Student: A lone phenylalanine, the target's only aromatic residue, sits in a loop at the binding site. The target is the bacterial nucleoid-associated protein Cflav_PD1545: MSSIGKLMKQAARMQQQMEEIQAQLAARTVEATSGGGAVKVVARCDGTLASIKVDPQALNPADAQLVEDMILTATNQALAQAKDISNKEMGKVTSGFNLPGLT

The starting design is a 78-residue minibinder: SYRDEVIEEYEFLISYFRRWAEKKARLAARVAERMRRAGRVTDRSARAYAKYAQQAEMYSGQEARFRRALARFLRRNP

Structure prediction before any mutation:
Amino acid sequence: MSSIGKLMKQAARMQQQMEEIQAQLAARTVEATSGGGAVKVVARCDGTLASIKVDPQALNPADAQLVEDMILTATNQALAQAKDISNKEMGKVTSGFNLPGLT
Amino acid sequence: SYRDEVIEEYEFLISYFRRWAEKKARLAARVAERMRRAGRVTDRSARAYAKYAQQAEMYSGQEARFRRALARFLRRNP
């Protein structure tokens, strides 16, 4: 049995754990490439992008769509990897709640 | 009753995380408005927005988790 005061303290502790993991995720990066390495995108696990690098030899003004497609591909892959990591790390949050129905 | 106590505790937790989700969503909205008014997105402002948006998502997810647990409890204890 828990009182509301104990629940508040446990909820605040869980909240703190979630924010600590979130701070760690913001410092963690993943990388994806496309076009055989012509484009490299680095994403942070907070859902932001840290860098995009394009090989100068892939920069062809006559075919801008090819470079655009490579950037889009690498970006989506990096963000998907970052989201997967974020979800897995957040799954590590523990709780001390003793309530029926949690399982 | 025991059943009423469990319901009250779940309702407290649901409200707790909903309020925090809403608070963080409002902070994210302030950052978004600041970027719109400036006409510019910097790395710093994008990361500030992402922080509050991700926190709002995390707290909303926890609210949903407790809502599902309450629903399970009610099904098992009609």

Tutor: Two binder helices lie against that loop and a helical surface rich in methionine. Every structure and binding outcome here is a computational estimate, and none has been measured. Each candidate is made from, and compared with, the best design so far, called the reference.

Student: The first has arginine in place of Lys51 and glutamine in place of Arg72, both on the binder's second helix. Lys51 grazes target Gln22, while Arg72 hydrogen-bonds to the target backbone from Gly101 to Thr103. Do they weaken or strengthen binding?

Tutor: Neither; predicted binding is steady. Gln72 only brushes Gly101 and the hydrogen bonds disappear, which suggests they are dispensable. The starting design remains the reference, since only improvements are kept.

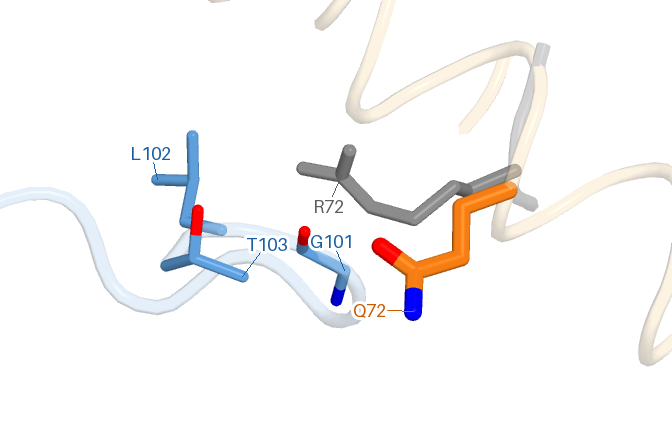
Glutamine (orange) in place of Arg72 (gray), with target Gly101, Leu102 and Thr103 (blue). Throughout, dashed lines are the polar contacts of just the one model drawn; the text follows the consensus of the predictions, so the two can differ.

Student: Tell me whether phenylalanine in place of Tyr16, with threonine in place of Arg47, affects binding. Tyr16, on the first helix, touches target Ala11 and hydrogen-bonds to Gln15. Arg47 lies against target Arg44.

Tutor: It seems to: predicted binding weakens. The binder shifts, putting Phe16 against target Ala11, Met14 and Met18, and Thr47 against target Thr48. Losing the hydroxyl may outweigh any relief of charge repulsion, but neither edit is isolated.

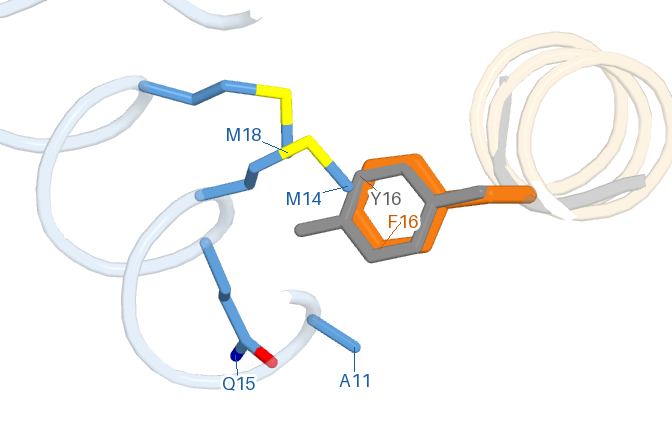
Phenylalanine in place of Tyr16, the old binder overlaid on the new pose, near target Ala11, Met14, Gln15 and Met18.

Student: Does binding rise with glutamate in place of Gln62, which touches target Met14, and lysine in place of Arg72, which holds the target's tail?

Tutor: No, it stays flat in the prediction. Glu62 also reaches target Met18. Lys72 rests on target Gly101 without the hydrogen bonds, which again look optional.

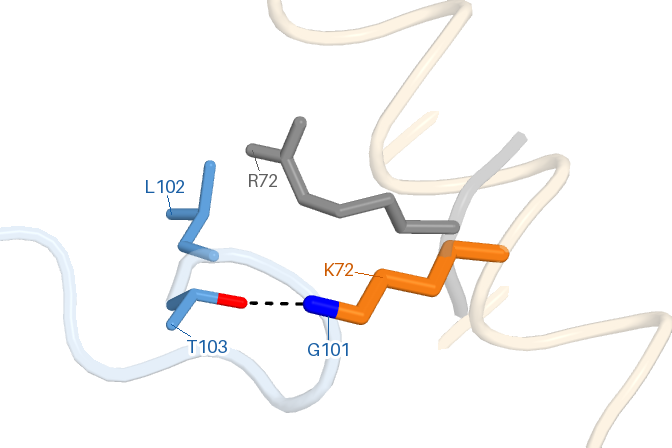
Lysine in place of Arg72, beside target Gly101, Leu102 and Thr103.

Student: Binder Glu5, early in the first helix, skims target Met1. Does valine in place of Glu5 strengthen binding?

Tutor: No, computed binding stays about the same. Val5 makes no lasting contact, so this position is probably too peripheral to matter.

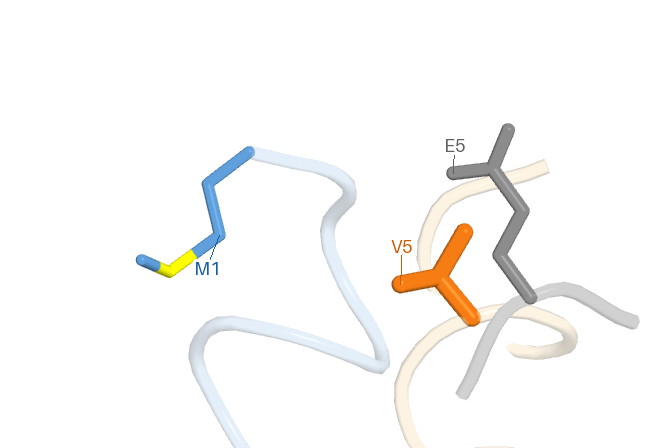
Valine in place of Glu5, with target Met1.

Student: Next come serine in place of Tyr10 and phenylalanine in place of Gln62. Tyr10 rests on target Leu99 and hydrogen-bonds to the Pro100 backbone, while Gln62 meets target Met14. Does this strengthen or weaken the complex?

Tutor: It weakens the modelled complex. Phe62 reaches target Met14, Val93 and Thr94, but Ser10 hardly meets the loop, and binder Val6 and Glu9 lose contacts there too. Removing the tyrosine ring is a plausible cause, though Phe62 may contribute.

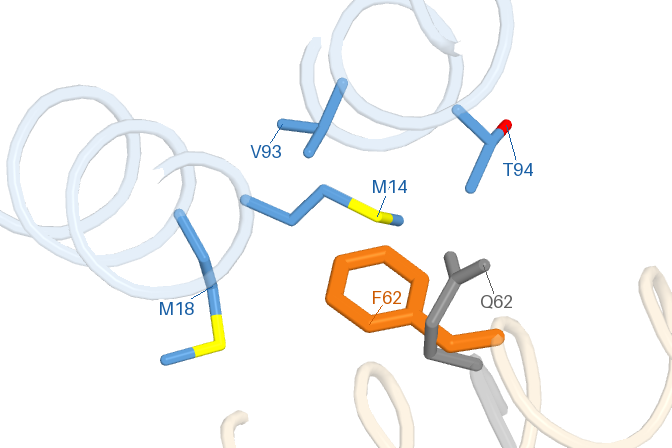
Phenylalanine in place of Gln62, among target Met14, Met18, Val93 and Thr94.

Student: Take alanine in place of Phe17, which lies on target Ala11 and Met14, with arginine in place of Lys51, near target Gln22. Stronger binder, weaker binder or no change?

Tutor: No change is predicted. Ala17 loses the ring's contacts, and Arg51 still only grazes Gln22. New packing elsewhere, such as binder Met58 on target Ile21, may compensate.

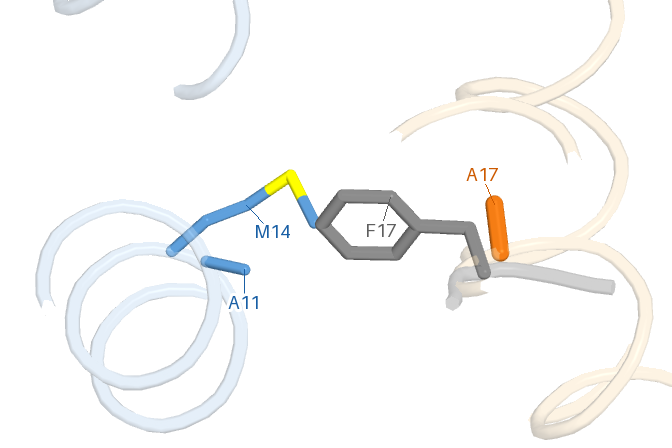
Alanine in place of Phe17, with target Ala11 and Met14.

Student: What about asparagine in place of Trp20, which leans on target Gln15, and serine in place of Arg72, at the target's tail? Is binding weakened or strengthened?

Tutor: Neither; it is expected to hold steady. Asn20 hydrogen-bonds to Gln15, while Ser72 lets go of the tail. Neither large side chain appears essential.

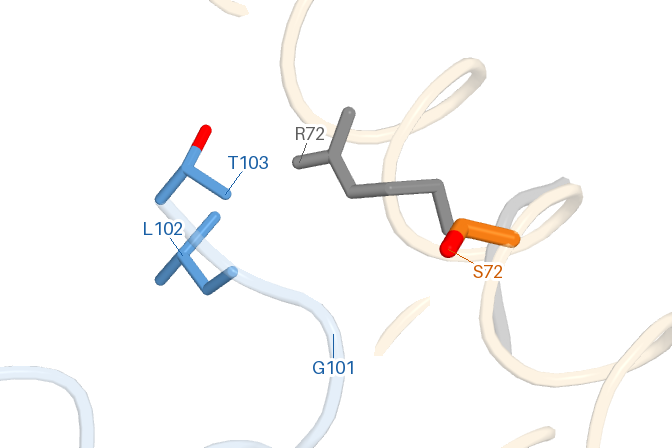
Serine in place of Arg72, with target Gly101, Leu102 and Thr103.

Student: Is binding affected by leucine in place of Trp20, against target Gln15, together with glutamate in place of Arg34, which has no stable target contact?

Tutor: It seems so: modelled binding weakens. Leu20 still touches Gln15, but the salt bridge from binder Asp43 to target Arg44 is lost. The charge reversal might act indirectly; contacts at the edited positions don't explain the result.

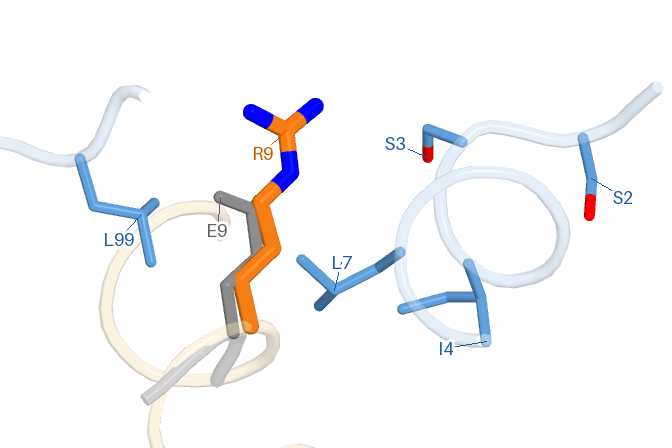
Arginine in place of Glu9, from a separate candidate, near target Ser3, Leu7 and Leu99.

Student: Binder Glu9 lies against target Leu7 and Leu99. Does binding rise with arginine in place of Glu9?

Tutor: No, it is predicted to stay flat. Arg9 touches the same leucines, suggesting that they use the side chain's carbon stem and care little about its charge.

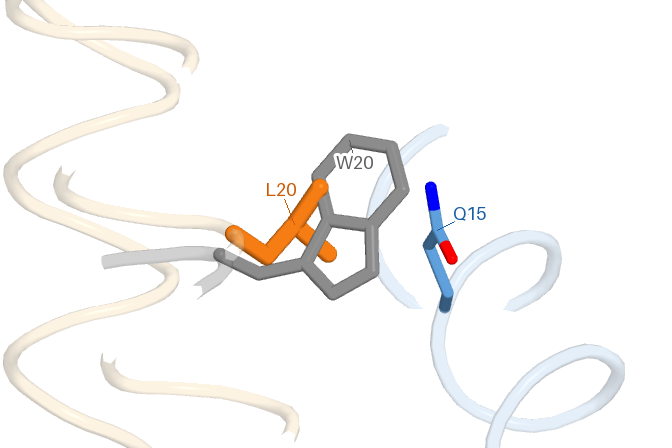
Leucine in place of Trp20, from the preceding candidate, beside target Gln15.

Student: On the second helix, binder Tyr59 presses against target Gln15, Met18 and Glu19, hydrogen-bonding to both polar residues. Does threonine in place of Tyr59 strengthen binding?

Tutor: Yes, it strengthens predicted binding, and this candidate becomes the reference. Thr59 scarcely reaches Met18, but binder Phe17 now settles on that methionine, and binder Lys24 forms a salt bridge with target Glu19. The tyrosine may have kept its neighbours from making better contacts.

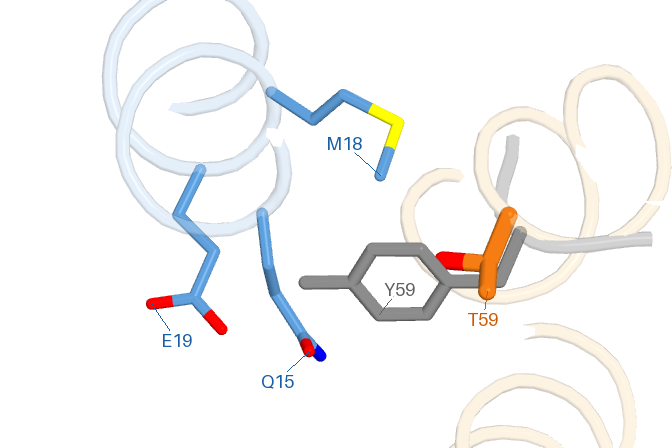
Threonine in place of Tyr59, with target Gln15, Met18 and Glu19.

Student: Binder Ala50 sits against target Asp46. Does valine in place of Ala50 strengthen or weaken the complex?

Tutor: It weakens the computed complex. Val50 meets target Thr48 instead, binder Lys51 and Gln54 lose their packing against target Gln22, and binder Phe17 leaves target Met18. The branched side chain is probably too bulky here.

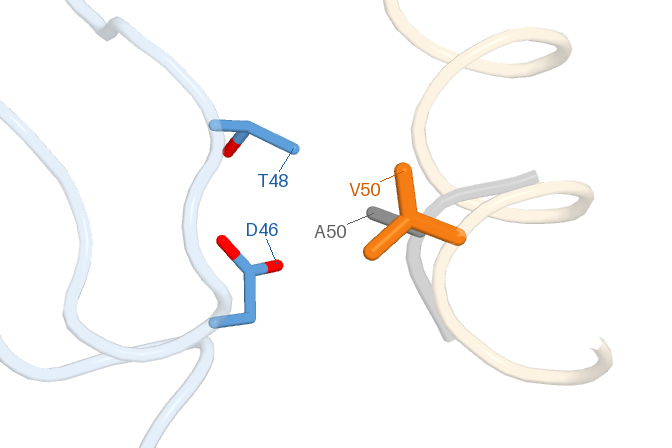
Valine in place of Ala50, near target Asp46 and Thr48.

Student: Consider aspartate in place of Leu13 and tryptophan in place of Thr59. Leu13 nestles against target Leu7 and Phe97, while Thr59 skims target Met18. Stronger, weaker or no change?

Tutor: A far weaker binder is predicted, with no reliable placement on the target, so new contacts can't be read. Burying a charge among hydrophobic residues is likely costly, and tryptophan may crowd its site. Either or both could be responsible.

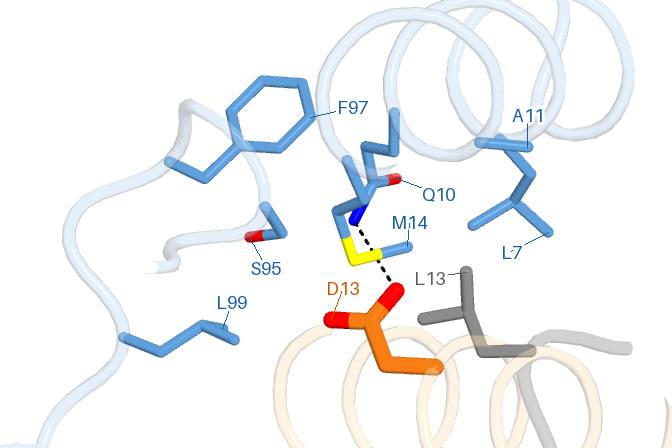
Aspartate in place of Leu13, with target residues including Leu7, Phe97 and Leu99.

Student: Does glutamine in place of Glu9, against target Leu7 and Leu99, weaken or strengthen binding?

Tutor: Neither; computed binding is steady. Gln9 keeps both contacts, so negative, positive and neutral side chains all seem to serve.

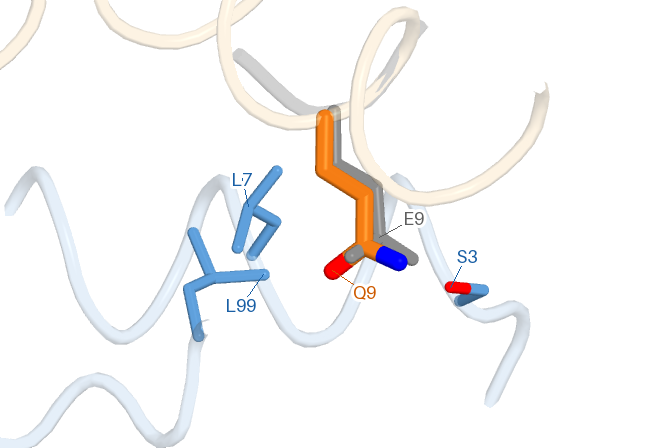
Glutamine in place of Glu9, near target Ser3, Leu7 and Leu99.

Student: Tell me whether alanine in place of Trp20, with leucine in place of Ala69, affects binding. The old residues touch target Gln15 and Leu102, respectively.

Tutor: It doesn't appear to in the prediction. Ala20 just brushes Gln15, Leu69 has no lasting contact, and some packing on target Phe97 and Leu99 goes. The contacts don't explain why those losses are tolerated.

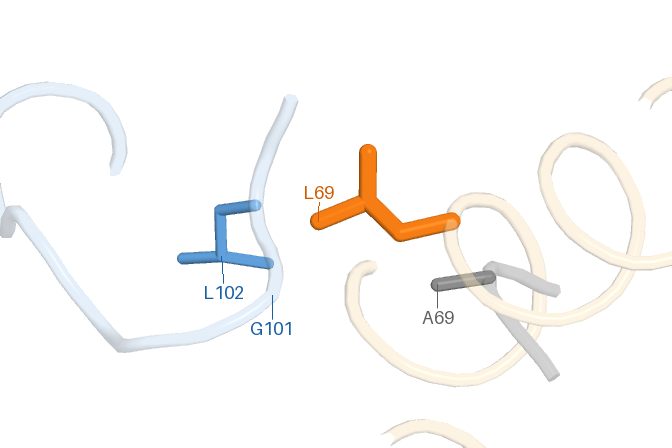
Leucine in place of Ala69, with target Gly101 and Leu102.

Student: Does binding rise with leucine in place of Gln55, which touches target Gln22, and phenylalanine in place of Thr59, at the edge of target Met18?

Tutor: Yes, predicted binding rises, and both edits enter the reference. Leu55 lies along target Glu19 and Gln22, and Phe59 covers target Gln15 and Met18. Hydrophobic side chains probably suit the methionine and the carbon stems around it. Phenylalanine supplies a ring without tyrosine's hydroxyl, and the binder's Lys24 salt bridge survives, though neither edit can take sole credit.

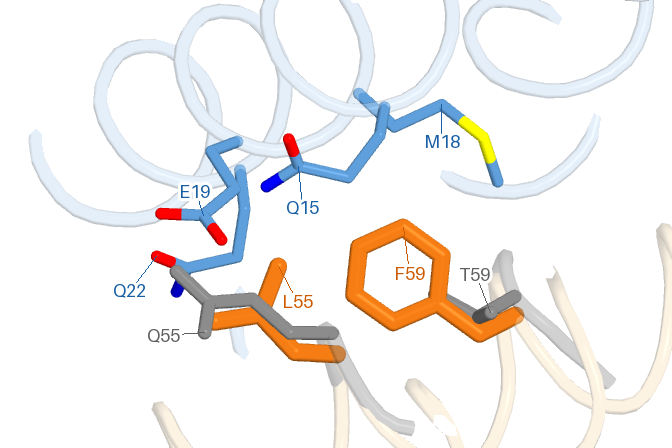
Leucine in place of Gln55 and phenylalanine in place of Thr59, with target Gln15, Met18, Glu19 and Gln22.

Student: Now take methionine in place of Leu13, against target Leu7 and Phe97, and tryptophan in place of Gln54, which hydrogen-bonds to target Gln22, Ser86 and the Cys45 backbone. Does that strengthen binding?

Tutor: No, modelled binding gets weaker. Met13 keeps both contacts and adds target Ala11. Trp54 gains hydrophobic contacts but retains only the Ser86 hydrogen bond, and binder Met58 loses target Ile21 and Gln22. The bulky ring may disrupt a polar fit, though its effect isn't isolated.

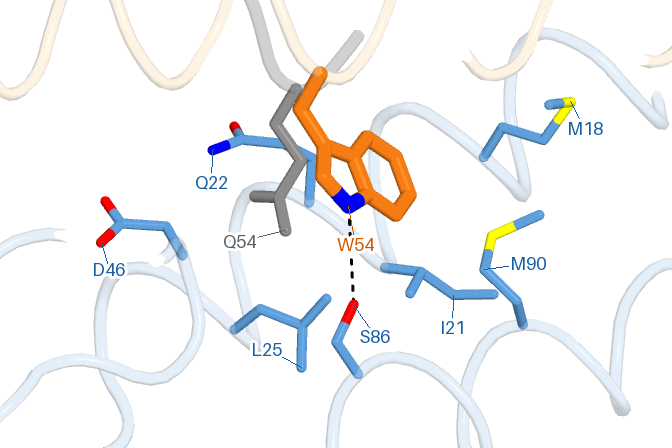
Tryptophan in place of Gln54, among target residues including Ile21, Gln22, Leu25, Ser86 and Met90.

Student: Binder Met58 touches target Met18, Ile21, Gln22 and Met90. Does serine in place of Met58 strengthen or weaken the complex?

Tutor: It is predicted to do neither. Ser58 keeps only Met90, while binder Arg47 gains a hydrogen bond to the target's Ala26 backbone. That may compensate, or the methionine may contribute less than its contacts suggest.

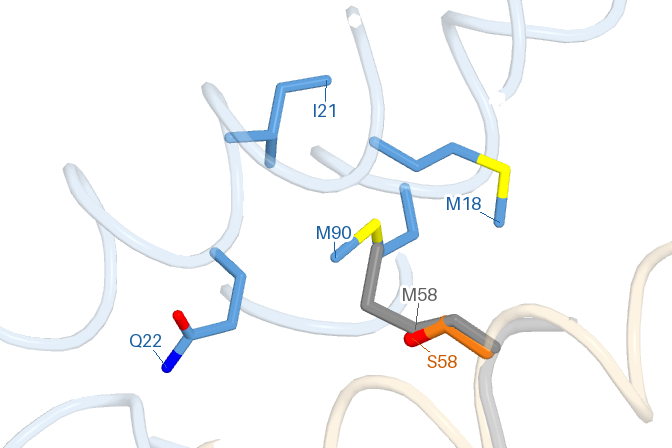
Serine in place of Met58, with target Met18, Ile21, Gln22 and Met90.

Student: Which design comes out best?

Tutor: The one with leucine in place of Gln55 and phenylalanine in place of the original Tyr59. It is predicted to bind better than the start, with a confidently modelled interface: SYRDEVIEEYEFLISYFRRWAEKKARLAARVAERMRRAGRVTDRSARAYAKYAQLAEMFSGQEARFRRALARFLRRNP

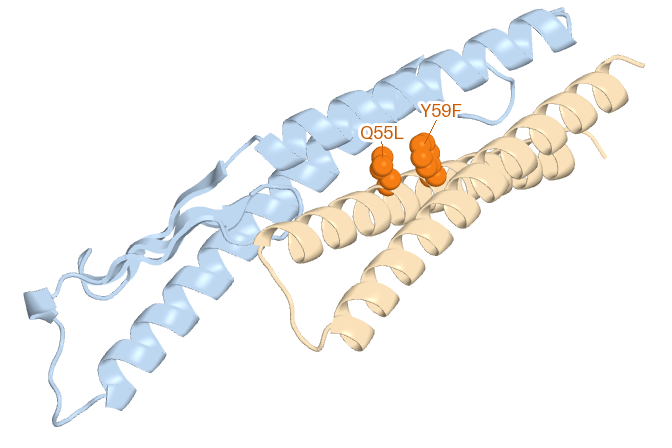
The final complex, with the target pale blue, the binder pale orange, and binder Leu55 and Phe59 as orange spheres.

Student: What does this target want from a binder?

Tutor: The predictions favor hydrophobic cover along the target helix from Gln15 to Gln22, supplied by binder Leu55 and Phe59 together, with binder Lys24 pairing with target Glu19. Paired edits suggest, less firmly, keeping binder Tyr10 and Leu13 against the target's Phe97 loop, Tyr16 by target Ala11, and polar Gln54 between target Gln22 and Ser86. Binder position 50 does better small.

They disfavor tyrosine at binder position 59 despite its hydrogen bonds, valine at 50 and, probably, a charge at 13 or a large ring at 54. Binder positions 5, 9, 17, 51, 58 and 72 tolerate the replacements tried, so even a residue with extensive contacts need not be essential to predicted binding.